# An antibody Fv against the BRCT domain of rice replication factor C subunit 1

The binder covers a surface of mixed character on the BRCT domain of replication factor C subunit 1 from Oryza sativa subsp. japonica. Acidic loops lie beside a hydrophobic patch and a helical face edged with charged side chains.

Target sequence: GAPDCLTGLTFVISGTLDSLEREEATDLIKRYGGRVTGSISKKTNYLLADEDVGGVKSNKAKELGVPFLTEDGLFDMIRKSKPAKATVAKH

Starting Fv: VH: QVQLVQSGAEVKKPGASVKVSCKASGYTFTYKRIHWVRQAPGQGLEWMGYIFSLFDSTKYNEKFKGKATMTSDTSASTAYMELSSLRSDDTAVYYCARLDRSGKGFGYWGQGTTVTVSS VL: DIVMTQSPSTLSASVGDRVTITCKASQSISSDLAWYQQKPGKAPKLLISDATYLQSGVPSRFSGSGSGTEFTLTISSLQPDDFATYFCQQSLGLPWTFGQGTKLEIK

Predicted starting complex, target first:
Amino acid sequence: GAPDCLTGLTFVISGTLDSLEREEATDLIKRYGGRVTGSISKKTNYLLADEDVGGVKSNKAKELGVPFLTEDGLFDMIRKSKPAKATVAKH
Amino acid sequence: QVQLVQSGAEVKKPGASVKVSCKASGYTFTYKRIHWVRQAPGQGLEWMGYIFSLFDSTKYNEKFKGKATMTSDTSASTAYMELSSLRSDDTAVYYCARLDRSGKGFGYWGQGTTVTVSS
Amino acid sequence: DIVMTQSPSTLSASVGDRVTITCKASQSISSDLAWYQQKPGKAPKLLISDATYLQSGVPSRFSGSGSGTEFTLTISSLQPDDFATYFCQQSLGLPWTFGQGTKLEIK
Repeated sequence: GAPDCLTGLTFVISGTLDSLEREEATDLIKRYGGRVTGSISKKTNYLLADEDVGGVKSNKAKELGVPFLTEDGLFDMIRKSKPAKATVAKH
Repeated sequence: QVQLVQSGAEVKKPGASVKVSCKASGYTFTYKRIHWVRQAPGQGLEWMGYIFSLFDSTKYNEKFKGKATMTSDTSASTAYMELSSLRSDDTAVYYCARLDRSGKGFGYWGQGTTVTVSS
Repeated sequence: DIVMTQSPSTLSASVGDRVTITCKASQSISSDLAWYQQKPGKAPKLLISDATYLQSGVPSRFSGSGSGTEFTLTISSLQPDDFATYFCQQSLGLPWTFGQGTKLEIK
């Protein structure tokens, strides 16, 4: 995927993800140009969660109209962005 | 229905190489790590390492560095593990496996590939 | 490496018995422990993850407990399908390691 394909996007991570630890997901998002914050606001683009844990973050996201994104959805965003050069199907 | 289907049994002589395949279906292959686990006859299980194809990333148990090489073909949804310079103590059943979810357990296993190295 | 030691190595029991298998870690692994069942010629089957979380499709007679260094798999009423070898596995630290196994045999 393109190295800055998440630029301008802010994420909040909630709960346990299917493939990545929270720290790994944070590092991945930052590597592709995104931001990770600890609390939901109107500037948050996605609540990244693989389970509906119900709780402060989930309820706040619903209240503010922040869409949920699964980990697979995050991978889709990275995978489907066009790289500058295609090498061994790298990102 | 997640499935991992491995290549068939191999009989090899010492010094040879073998390449075991693990074809995945039922999910997006590059989004999950494929792990390799071996079981010597009558013995327990040993974690060998993984490949995470989305990021072209591998991690090896130090015990198997230089012995095992893990690769993948994303267009074929297939992971490979090559064992080099085979010795009789490489005789084992080799499994590919995938984690269930972000939990730490292997919920999906291939059927196993028996590699026999005869002296 | 974190060493996982199971006891007993072999356990003989009858249908209906309550069976307990213990797994000890050489250092704390918090709750990062899984239990597997393996029958001859077959791949292992995940029973329990995170020490206590029963996997979908696994009968409720299986339960896990413990944290830190000592963990227990319990079968509350043994059934004929439960005769197999059981392994624990830690996932706190690389390399991930398994216990040596406990063979559960019919008495």

Structures and binding outcomes alike come from computed models of the complex, with nothing measured. Numbering is sequential along each chain. Binder residues are marked VH or VL, and each trial is compared with the reference, the best design so far.

## CDR-H3 and CDR-H1 at the acidic loop

Trial 1 changes S to W at VH position 102, where the serine forms a backbone-to-backbone hydrogen bond with target D18. The mutant should bind less avidly than the reference and is set aside. No reliable pose emerges, though the bulky indole may be hard to fit against this loop.

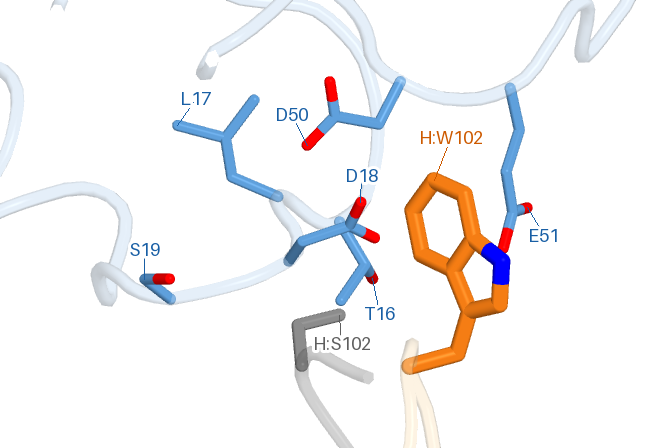
S to W at VH position 102, overlaid on the reference pose near target D18, S19 and E51, with the old side chain gray, the new one orange and target residues blue. The close-ups each come from a single predicted structure, whose polar contacts are dashed; the description keeps to bonds found in a majority of the models.

Trial 2 combines T to Y at VH position 28 with K to Y at position 32. The threonine grazes target R79, while the lysine forms salt bridges with target D18 and D72 and a hydrogen bond with S19. With both tyrosines introduced, predicted affinity falls, and the reference stands. The new contacts are uncertain. Removing a positive charge between two carboxylates is a plausible cause, but neither mutation is tested alone.

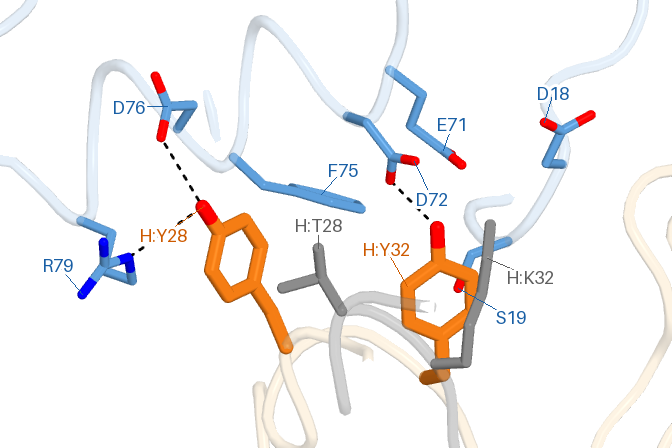
T to Y at VH position 28 and K to Y at position 32, with target D18, S19, D72 and R79.

## CDR-H2 and the hydrophobic patch

Trial 3 changes F to R at VH position 55 and S to Q at position 102. The phenylalanine rests on target L28 and F75, and the serine backbone bonds to target D18. If these mutations were made, binding would probably be severely compromised, so neither is kept. The variant cannot be placed with confidence; a charged group may be a poor substitute for a ring on this nonpolar surface.

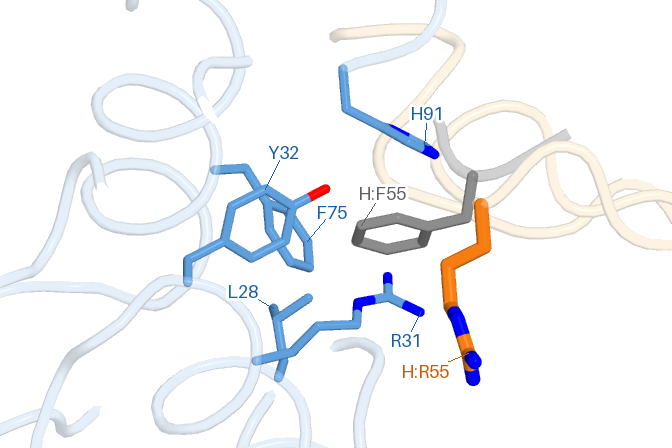
F to R at VH position 55, overlaid on the reference pose near target L28, R31 and F75.

Trial 4 changes L to F at VH position 54 and S to I at position 102. The leucine lies against target F75, and the serine has its backbone bond to target D18. With this pair in place, the binder is predicted to bind better and becomes the reference. VH F54 reaches both F75 and I78 of the target, whereas VH I102 makes no lasting contact. Wider hydrophobic coverage could explain the gain, although the two contributions cannot be separated. The backbone bond appears dispensable here.

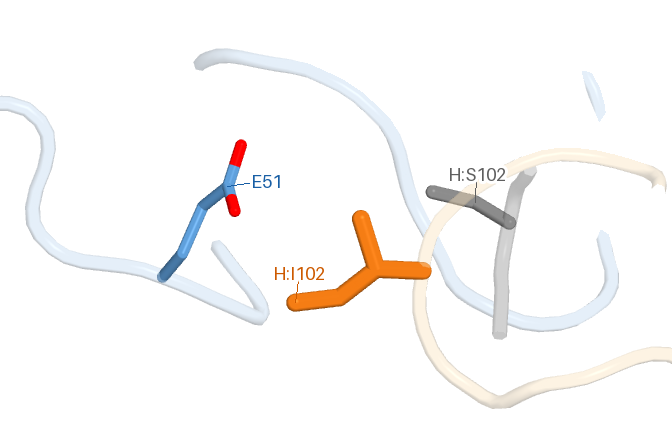
S to I at VH position 102 near target E51, with the earlier binder overlaid on the variant's pose.

Trial 5 makes three VH mutations: F to Y at position 55, D to S at position 56 and R to N at position 101. In this reference the phenylalanine touches target L28, the aspartate has no regular partner, and the arginine lies against target D18 in a salt bridge. The variant is one to drop, with far weaker binding expected. Its pose is unresolved, but a hydroxyl at the hydrophobic patch or the loss of a positive charge could be responsible.

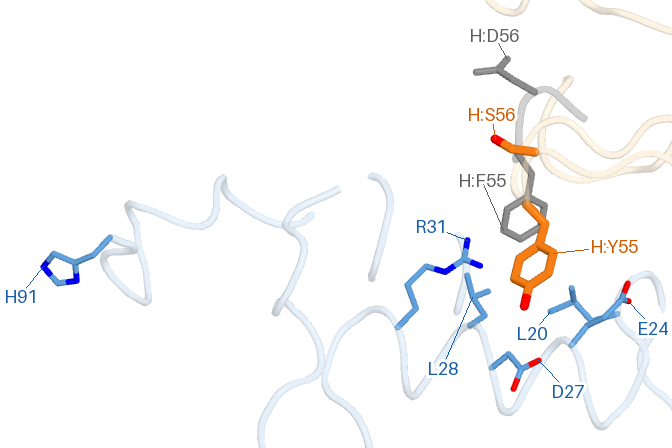
F to Y at VH position 55 and D to S at position 56, with target L20, E24 and L28.

Trial 6 pairs K to I at VH position 32 with F to R at position 55. The lysine bridges target D18 and D72, and the phenylalanine meets target L28. The computed outcome is a large loss of binding, leaving the reference unchanged. No dependable pose is found. Either mutation may be mismatched, since one removes charge beside acids and the other adds charge beside a leucine.

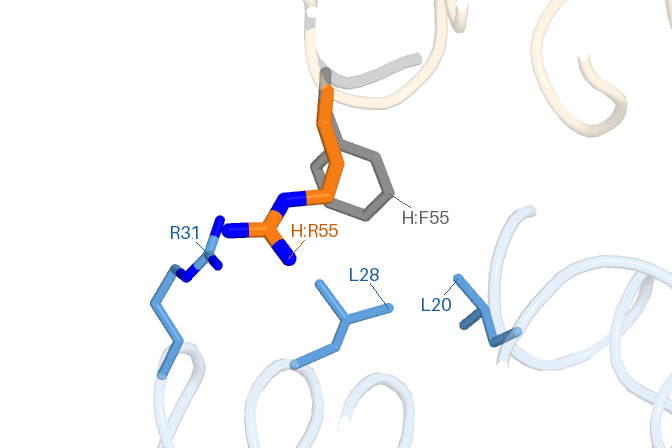
F to R at VH position 55, overlaid on the reference pose near target L20, L28 and R31.

## The interface rim and the helical face

Trial 7 changes I to S at VH position 102, K to P at VH position 104 and S to G at VL position 30. None of the outgoing residues contacts the target consistently in this reference. The mutant should bind far less avidly and is not carried forward. Its placement is uncertain, and lost contacts do not explain the result. Proline may restrict the shape of CDR-H3.

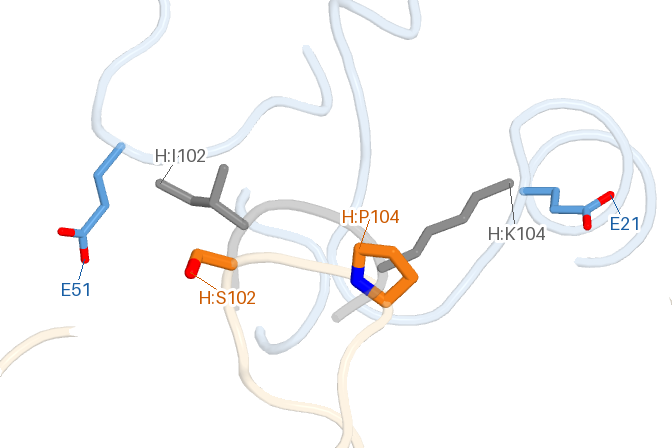
I to S at VH position 102 and K to P at position 104, with target E21 and E51.

Trial 8 changes Y to E at VH position 31. The tyrosine nestles among target D72, F75, D76 and R79, hydrogen-bonding to D76 and R79 and, through its backbone, to S19. With glutamate introduced, modelled affinity falls sharply, so the tyrosine stays. No trustworthy pose results. Glutamate probably both gives up the ring's packing and brings a repelling charge near two target aspartates.

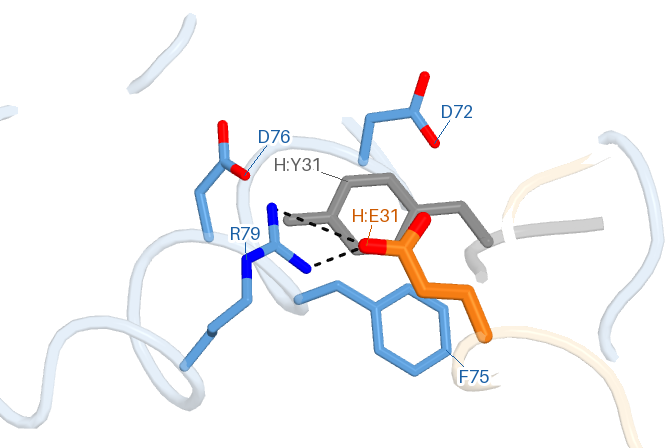
Y to E at VH position 31, with target D72, F75, D76 and R79.

Trial 9 changes T to A at VH position 30, where the threonine has no persistent target contact. If this mutation were made, binding would probably be improved, and the variant becomes the reference. The alanine just brushes target R79. Meanwhile VH Y31 loses its hydrogen bond to the target D76 backbone, and VH K32 its salt bridge to target D18. These contacts do not account for the gain.

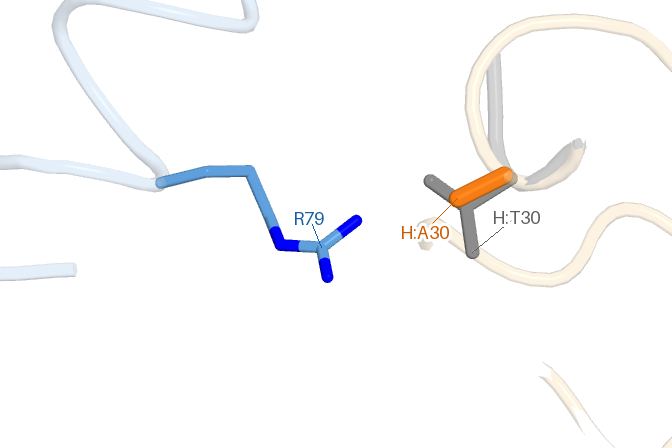
T to A at VH position 30, with target R79.

Trial 10 alters three VH residues that lack stable target contacts: D to R at position 100, G to R at position 103 and G to A at position 105. With these in place, the binder plausibly binds better, according to the prediction, and all three enter the reference. VH R103 lies against target D18 and forms a salt bridge with E21, while VH R100 and A105 remain unengaged. VH Y31 regains its bond to the target D76 backbone. A more positive loop probably suits this acidic surface, though no single mutation can be credited.

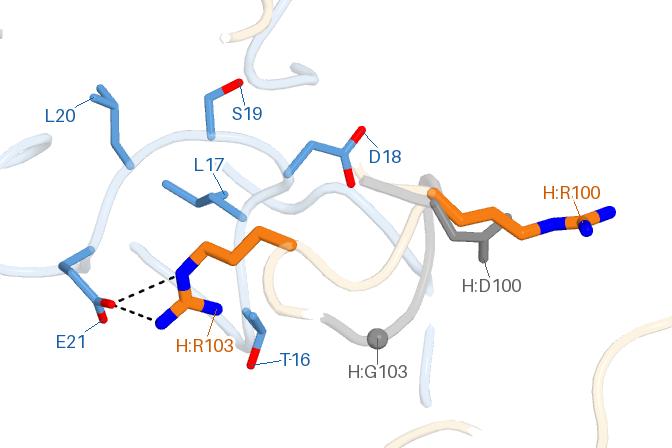
D to R at VH position 100 and G to R at position 103 near target D18 and E21, with the earlier binder overlaid on the variant's pose.

Trial 11 changes D to K at VL position 32, which has no regular partner on the target. The variant offers no clear predicted gain or loss, and the reference is retained. The lysine finds no partner either, suggesting that the site is too remote for its charge to matter.

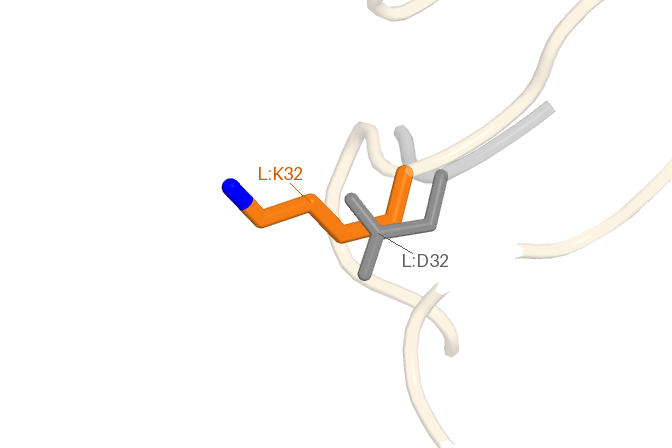
D to K at VL position 32, with no target residue near enough to be drawn.

## Aromatic and basic contacts across VH

Trial 12 changes F to Q at VH position 52, R to D at position 101 and R to K at position 103. The phenylalanine covers target S19 and L20, VH R101 now pairs with target E51, and VH R103 engages target D18 and E21. The expected outcome is a large loss of binding, and the set is rejected. With no credible pose, lost aromatic packing and charge reversal beside the target's acids are only candidate explanations.

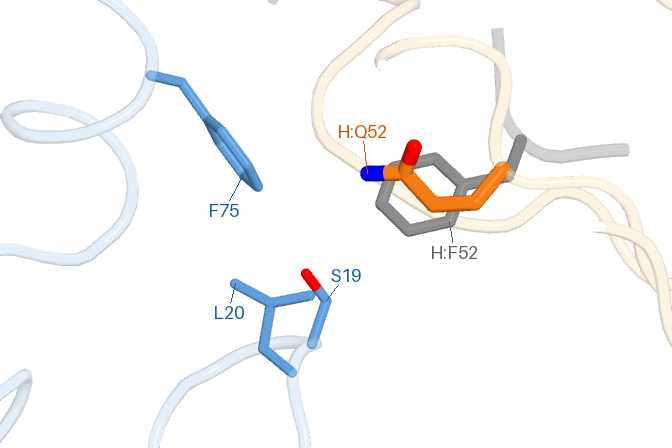
F to Q at VH position 52, with target S19, L20 and F75.

Trial 13 changes A to R at VH position 30, Y to W at position 31 and R to K at position 103. The alanine skims target R79, the tyrosine packs along the helix and bonds to target D76 and R79, and the arginine meets target D18 and E21. The mutant should bind far less avidly than the reference, which is kept. Its contacts cannot be assigned. Tryptophan is larger than tyrosine and lacks its hydroxyl, so it may fit poorly, and the new arginine may repel target R79.

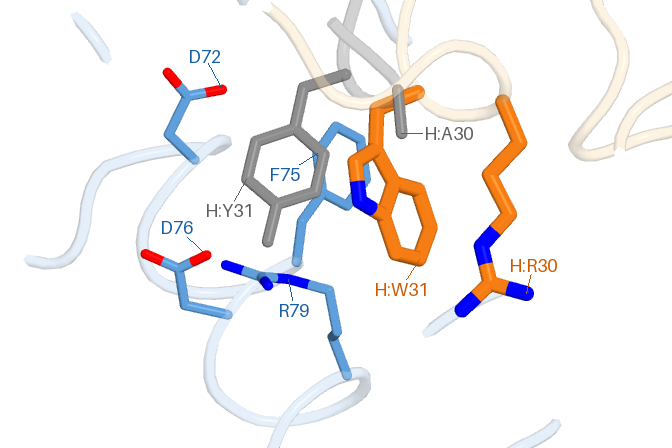
A to R at VH position 30 and Y to W at position 31, with target D72, F75, D76 and R79.

Trial 14 changes Y to L at VH position 31 and R to Y at position 101. The outgoing residues contact the target helix from D72 to R79 and target E51, respectively. With both mutations introduced, computed affinity falls steeply, and neither is adopted. The pose is again unreliable. Leucine offers neither ring nor hydroxyl, and removing the positive charge may add to the cost.

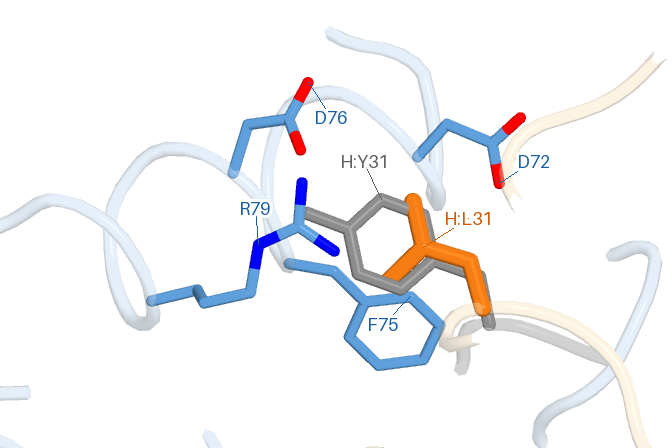
Y to L at VH position 31, with target D72, F75, D76 and R79.

Trial 15 changes R to K at VH position 101, the salt-bridge partner of target E51. If this mutation were made, binding would probably be much the same, so the reference stands. The lysine rests against target D18 instead. This suggests that positive charge near the acidic loops may suffice without that particular salt bridge.

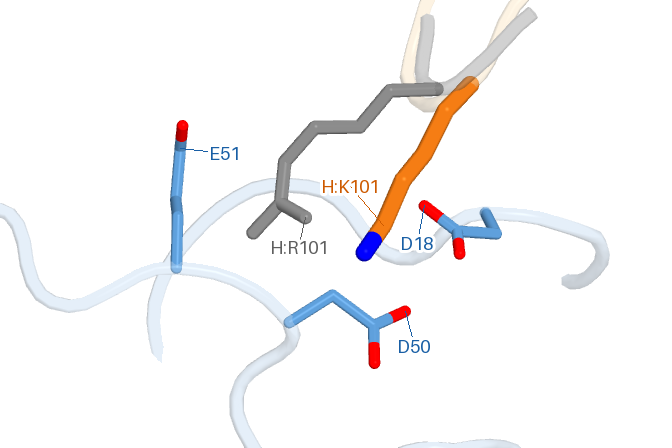
R to K at VH position 101, with target D18, D50 and E51.

## The interface as a whole

The highest-ranked variant is that of trial 10. It carries VH A30, F54, R100, I102, R103 and A105 and is predicted to bind far better than the starting Fv, with moderate confidence in the modelled interface.

Final Fv: VH: QVQLVQSGAEVKKPGASVKVSCKASGYTFAYKRIHWVRQAPGQGLEWMGYIFSFFDSTKYNEKFKGKATMTSDTSASTAYMELSSLRSDDTAVYYCARLRRIRKAFGYWGQGTTVTVSS VL: DIVMTQSPSTLSASVGDRVTITCKASQSISSDLAWYQQKPGKAPKLLISDATYLQSGVPSRFSGSGSGTEFTLTISSLQPDDFATYFCQQSLGLPWTFGQGTKLEIK

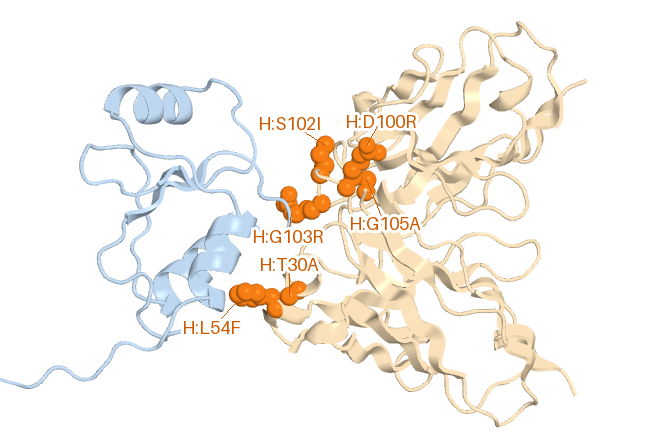
The final complex, with the target pale blue, the binder pale orange and side chains that differ from the start as orange spheres.

The predictions favor an interface carried by VH, with aromatic rings on the target's nonpolar surface and basic side chains facing its acids. Tyrosine at VH position 31 supplies both packing and hydrogen bonds on the helical face. Phenylalanines at VH positions 52, 54 and 55 together cover target L20, L28, F75 and I78. VH K32, R101 and R103 pair with target D72, E51 and E21, respectively, while VH R33 bonds to the target S19 backbone. Lysine serves about as well at VH position 101, and alanine is preferred to threonine at VH position 30.

The predictions disfavor glutamate at VH position 31 and tryptophan at VH position 102, each tested alone. Combined mutations argue less directly against other replacements of VH Y31, polar or charged substitutes for VH F52 and F55, loss of positive charge at VH positions 32 and 101, and proline at VH position 104.